# Fitting a helical minibinder to FliJ

A methionine on a long helix of FliJ, the flagellar export protein of Phyllobacterium brassicacearum, sits beneath a tryptophan and a phenylalanine of our 93-residue minibinder. The structures are computed, and every effect on binding is a model's prediction rather than a measurement.

Target: MTGNVRTAYRSMIRLQKLARTRHEMELSRLNAQFAVMEEENGTLFKMQDEQFEGNASFVPVHIIIRRLDANKILQTQLSAHIAGETRDLLKVSRMLDILNNRLSAFERASLRTEEAMEIDEHVGHLLAKHAI

Starting binder: SIKKIIKKLKRKKRKAQKKGRKIARQINKILDRAWDRFASGDFSRRARRQLRRDEKEVDALNAAYYKVQKLIQLLSRRIRKNSKRLIAIAAAA

The predicted pose of the binder on its target:
Amino acid sequence: MTGNVRTAYRSMIRLQKLARTRHEMELSRLNAQFAVMEEENGTLFKMQDEQFEGNASFVPVHIIIRRLDANKILQTQLSAHIAGETRDLLKVSRMLDILNNRLSAFERASLRTEEAMEIDEHVGHLLAKHAI
Amino acid sequence: SIKKIIKKLKRKKRKAQKKGRKIARQINKILDRAWDRFASGDFSRRARRQLRRDEKEVDALNAAYYKVQKLIQLLSRRIRKNSKRLIAIAAAA
């Protein structure tokens, strides 16, 4: 019985760990993508400032504005995806904490029962040995 | 032309993204069903065997998902490279 429960908990924990790993990898990818777009936006703002100051620029202003607008749309989409993956990651992490805590409690309870049975057996042997 | 190459790459990227979403839905379906059995308290040998099958299936689907994500990354890099070439040509004009 305790072996059945332990095995089931370990299997479920492994399943949830596979899910956690996927969410972690997705967040890493999405955050890197967002960072690349932030760097590009910084470059585009610098080009825009150069145009405002009358400095020469090889890229027409309407291209800069169109790219900034496109990046804003993509970053909004990325932010929503990051929020969703973060929510899912936190949910799986909490499920894993609960599963691990319950498995540990199960294992402690089983140890106490086994220790109690060993004591009862020892006492029984002592009583049998000294019975009149 | 570069525009044609970008259009073809974007089409391939969209197909790969659709495949990735399909794999993610399959994983979530397996996880939800496995959780429902587990939460119901079914720890029988049959249920435990099913959990081990689910683990193997999710592991295989994760591997397929990562391969699709790597393809998407490659296509994205190629699209960016070709897009920079287009901007350079427009800036030189």

That methionine is target M12, covered by W35 and F38 from the binder's first helix. A loop carries binder F43, and the second helix follows the target from N4 to R29. Each candidate is compared with the reference, the best design so far. Mutations are always in the binder, and the partners they touch are the target's.

## The loop and its flanking helices

The first candidate pairs F43V, where the ring rests on V5 and A8, with I87M, which has no steady partner. It scores level with the reference. Valine keeps the ring's partners and adds N4, while methionine reaches V59 and I63, so the loop seems not to need an aromatic.

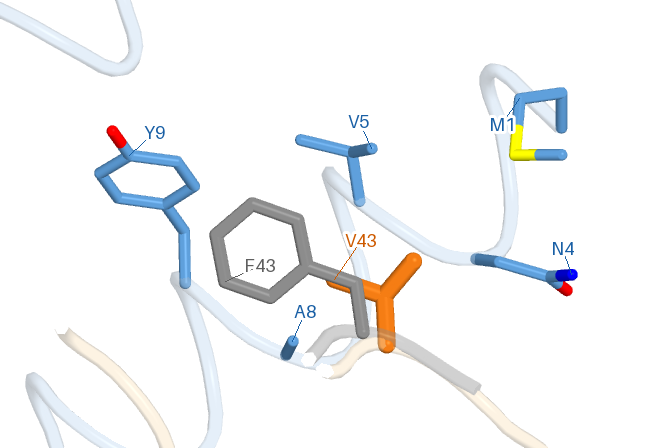
F43V beside target N4, V5 and A8, with the old side chain gray, the new one orange and target residues blue. Only one of the repeated predictions is pictured each time, with dashes for its possible hydrogen bonds; the description keeps to bonds found in a majority of the models.

Next, F43Y alters the same ring, E55K replaces a salt bridge partner of R14, and N62P replaces a hydrogen bond to the L18 backbone. This scores far below the reference. Tyrosine still packs, but both polar links are gone. Proline in mid-helix is a likely culprit, though it is not tested alone.

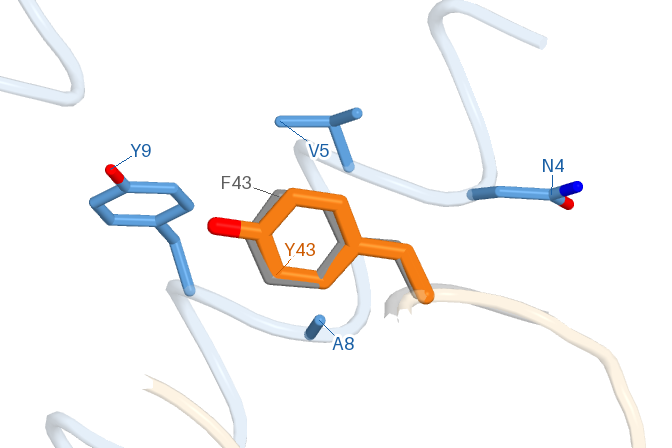
F43Y with target N4, V5, A8 and Y9.

F43V returns with Y65F, whose tyrosine lies on R22 and hydrogen-bonds to E26. The score is essentially unchanged. Phenylalanine packs against both, suggesting that the hydroxyl is dispensable.

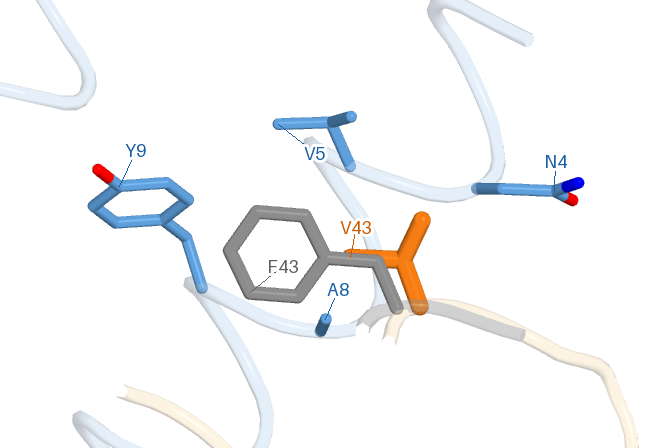
F43V near target N4, V5 and A8.

R48Y changes an arginine that hydrogen-bonds to N4 and packs on N4, T7 and A8. With it come D59F and A91P, at positions grazing L18 and F58/V59 respectively. The candidate ties with the reference. Tyrosine retains only A8 and proline has no steady partner, but phenylalanine gains L18, perhaps compensating.

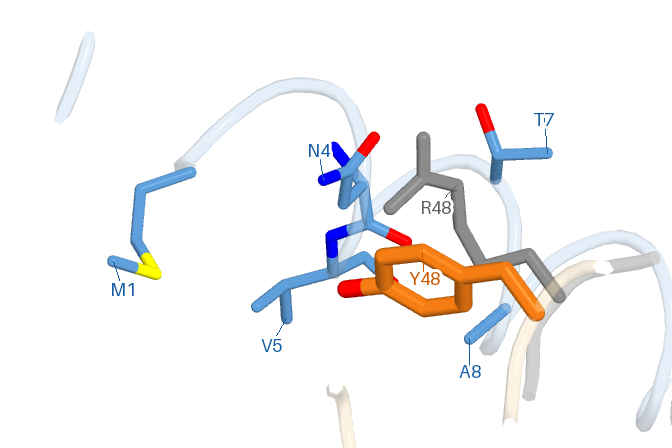
R48Y among target N4, T7 and A8.

R48M revisits that arginine, alongside I27L, which brushes R22, and A34R, just within reach of M12 and L15. Again the score holds. Methionine packs on N4 and T7, leucine settles on R22, and the new arginine stays marginal. The side-chain hydrogen bond to N4 looks optional.

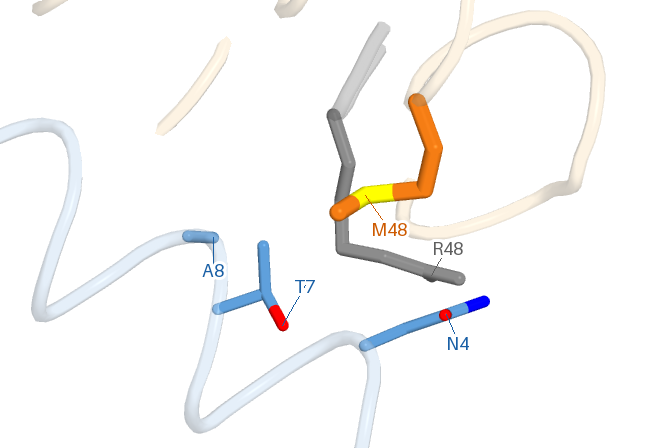
R48M against target N4, T7 and A8.

## The patch around target M12

F38A removes a ring spanning A8, Y9, M12 and L99. It comes with F43E, over V5 and A8, and A24L, at the edge of R22. The result falls far below the reference. The model cannot place this binder with confidence, so there are no contacts to interpret, but losing both rings plausibly strips the patch of its nonpolar cover.

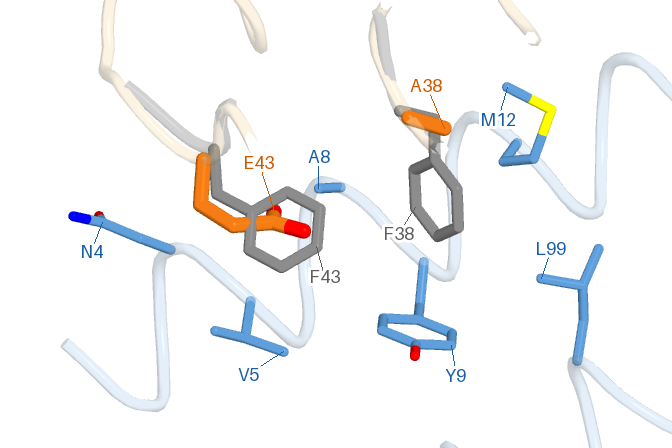
F43E and F38A laid onto the earlier design's pose, near target V5, A8, Y9, M12 and L99.

F38Y and F43M change the same rings, while E55R reverses the charge facing R14. This too scores far below. Tyrosine loses A8, methionine hardly reaches V5 and A8, and arginine puts like charges together. Looser packing may combine with repulsion here.

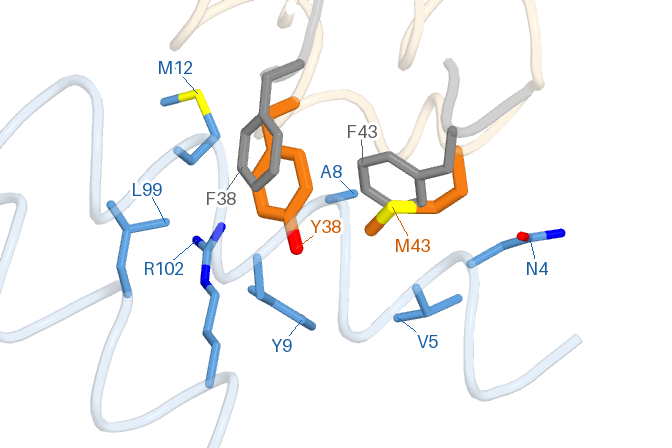
F38Y and F43M with target V5, A8, Y9, M12 and L99.

Another candidate combines F38A on the M12 patch, E55R opposite R14, and I27V at the fringe of R22. It lands far below the reference. Alanine keeps only M12, and arginine hydrogen-bonds to S11 but remains near R14. Uncovering A8, Y9 and L99 probably accounts for much of the drop.

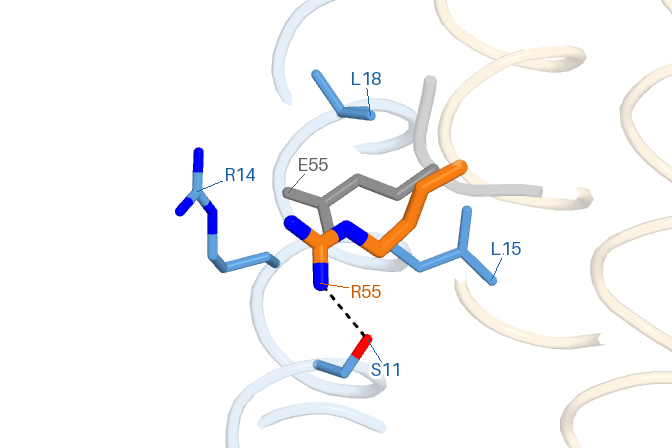
E55R among target S11, R14 and L15.

F38M tries a flexible chain on the patch, with A34Y, where alanine skims M12 and L15, and L51Q, where leucine covers A8 and S11. The score matches the reference. Methionine keeps A8, Y9 and M12, and glutamine keeps A8. Tyrosine packs on M12 and L15 and hydrogen-bonds to the A8 backbone, possibly offsetting the losses.

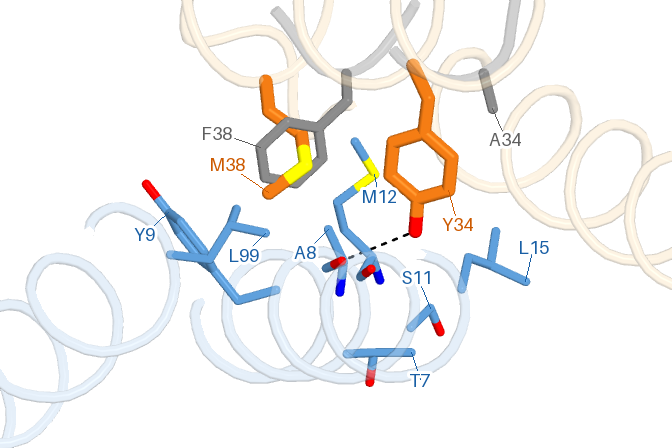
F38M and A34Y around target A8, Y9, M12 and L15.

R52A, D54G and Q73E change peripheral residues that only graze T7/S11, L15 and R29, respectively. The score barely moves. Glutamate now packs on R29, without a salt bridge, and the other two contribute little, as expected at the rim.

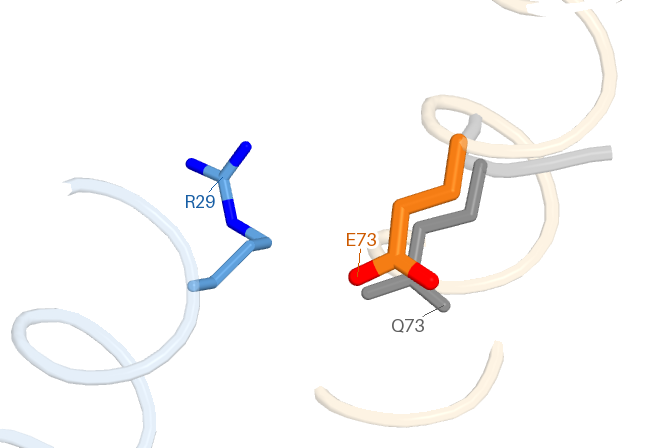
Q73E beside target R29.

F43V, over V5 and A8, and Y65F, over R22 and E26, are now joined by R52K at the margin of T7 and S11. This scores even with the reference. Valine and phenylalanine preserve the packing, and lysine's proximity to R14 carries no evident cost.

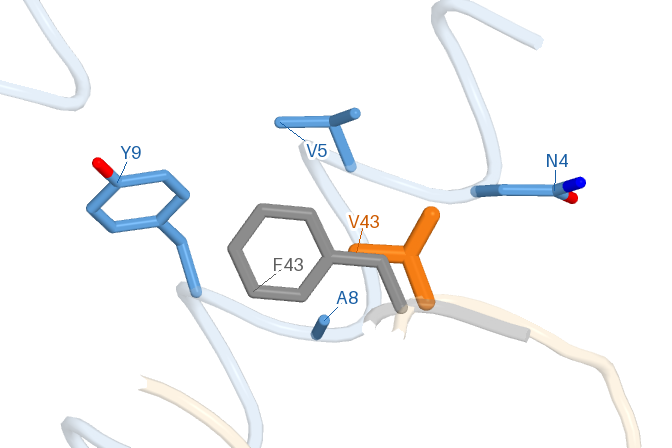
F43V facing target V5 and A8.

F38L and F43R replace the rings over M12 and V5, and V58L enlarges a residue touching L15 and L18. The candidate scores far below the reference. The pose shifts: the leucine at 38 misses Y9 and L99, arginine makes only glancing contact, and the leucine at 58 loses L18. The patch seems sensitive to shape as well as hydrophobicity.

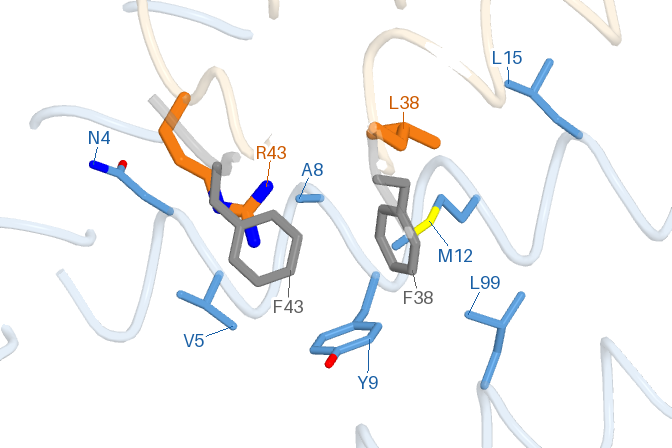
F38L and F43R near target V5, A8, Y9, M12 and L99.

## Along the binder's second helix

Q69L replaces a glutamine hydrogen-bonded to R29, while S83T and K84I change residues with no steady partner. This scores above the reference and takes its place, carrying all three mutations forward. Leucine packs on M25 and R29, isoleucine on E40 and T43, and threonine brushes R67. The likely gain is a longer nonpolar interface, since even charged side chains offer carbon stems to pack against, but no single mutation can take the credit.

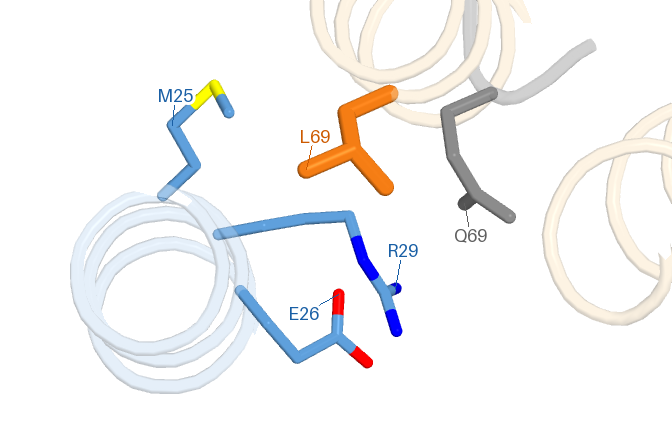
Q69L with target M25, E26 and R29.

Y65M alters the tyrosine on R22 and E26, and Y66W the one on M25. The pair scores level with the new reference. Methionine scarcely touches R22 and tryptophan keeps M25, so neither tyrosine appears essential.

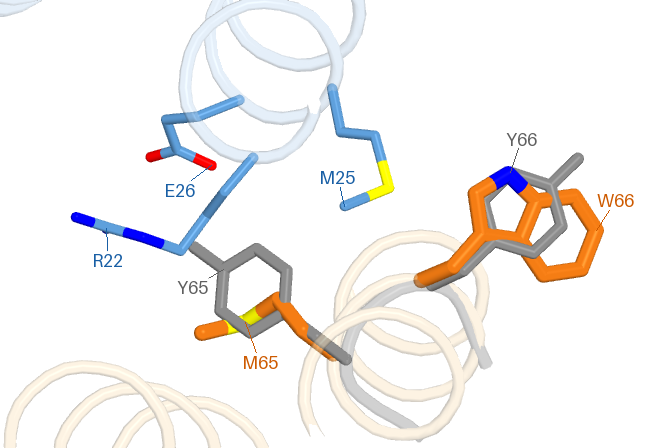
Y65M and Y66W beside target R22, M25 and E26.

A39L changes an alanine touching G124, and E55R a glutamate that now bonds to S11 as well as R14. There is no real change in score. Leucine finds no steady partner, and arginine packs on R14 despite their like charges. The salt bridge is dispensable here, which suggests that charge reversal alone does not explain the earlier drops.

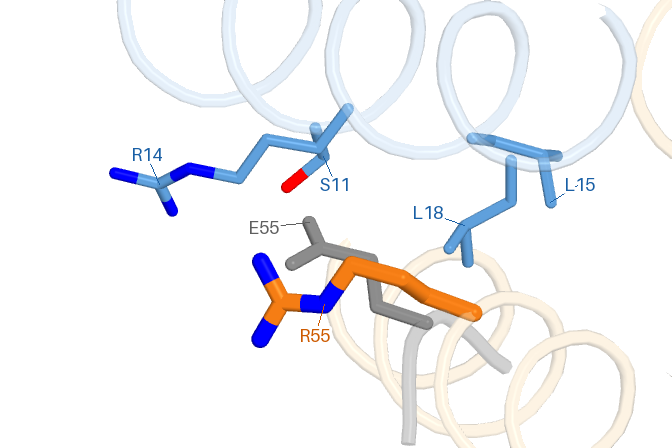
E55R next to target S11 and R14.

E55D shortens that same glutamate, while A24P and I27V alter residues skirting R22. The score falls far below the reference. Aspartate keeps the salt bridge but loses S11, and the other two remain marginal. These contacts explain little; proline may disrupt the first helix.

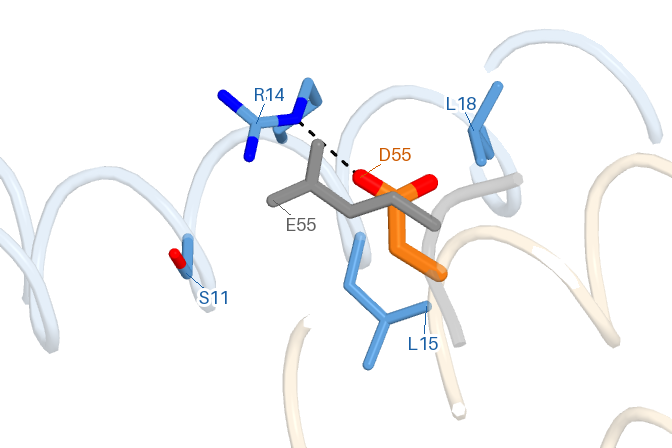
E55D with target S11, R14 and L15.

F38M returns to the M12 patch with L51D, replacing the leucine on A8 and S11. The candidate scores on a par with the reference. Methionine again holds A8, Y9 and M12, and aspartate keeps S11. Methionine thus seems an adequate substitute even without the tyrosine at binder 34.

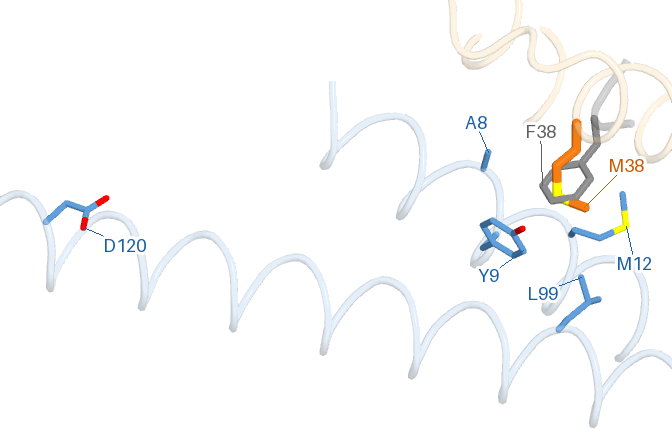
F38M over target A8, Y9, M12 and L99.

## The stretch around target E40

R77K changes an arginine without a steady partner. R80S replaces one that packs on V36, M37 and E40, forming a salt bridge to E40 but lying near R67. Together they score above the reference, and both are kept. Lysine packs on V36 and serine hydrogen-bonds to E40, while binder T83 gains R67 and binder I84 gains L44. Removing a bulky positive group near R67 may let the helices sit closer.

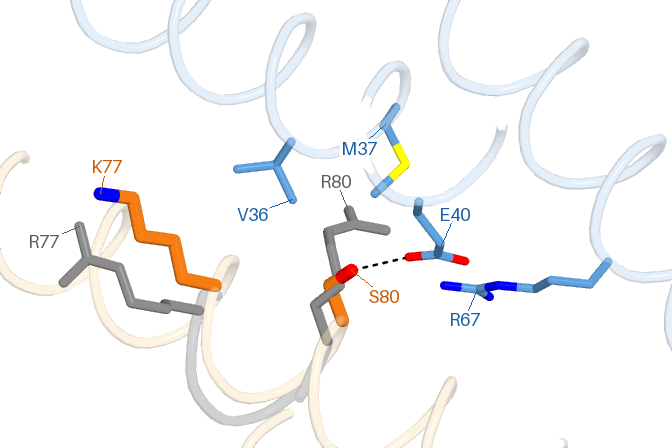
R80S and R77K among target V36, M37, E40 and R67.

I27W enlarges a residue packed on R22, and S76N and A91Q alter light contacts with Q33/V36 and F58/P60. The score stays level. Tryptophan adds A19 as binder L31 loses it, asparagine packs on Q33, and glutamine only skims M47 and F58. Contact seems mostly to be redistributed.

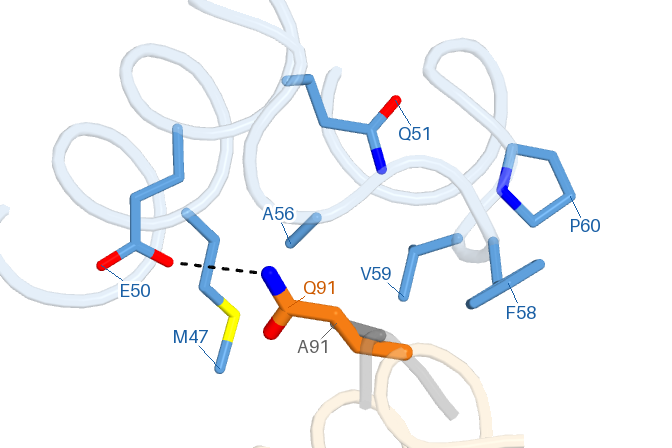
A91Q near target M47, F58 and P60.

## What FliJ wants from a binder

The best design carries Q69L, R77K, R80S, S83T and K84I. It scores above the start, with a confidently predicted interface.

Final binder: SIKKIIKKLKRKKRKAQKKGRKIARQINKILDRAWDRFASGDFSRRARRQLRRDEKEVDALNAAYYKVLKLIQLLSKRISKNTIRLIAIAAAA

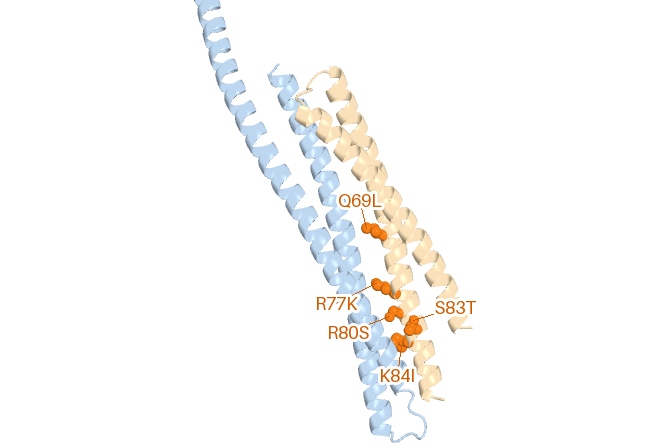
The final complex, with the target pale blue, the binder pale orange and side chains that differ from the start as orange spheres.

The predictions favor broad nonpolar cover of target A8, Y9, M12 and L15. Binder L31 and W35 contribute throughout but are never mutated. Position 38 accepts phenylalanine or methionine, and 43 phenylalanine or valine. Every other residue tried at those two appears only in low-scoring candidates, always alongside other mutations.

Farther along, the model prefers leucine at binder 69 against target M25 and R29, and threonine and isoleucine at 83 and 84 against target R67, E40, T43 and L44. It also favors lysine at 77 over target V36, paired with a small polar residue at 80 facing target E40. Each set is supported as a group.

The polar links from binder 48, 55 and 65 look negotiable. The things to avoid, by these predictions, are proline within the body of either helix, alanine at 38, and charged side chains at 43.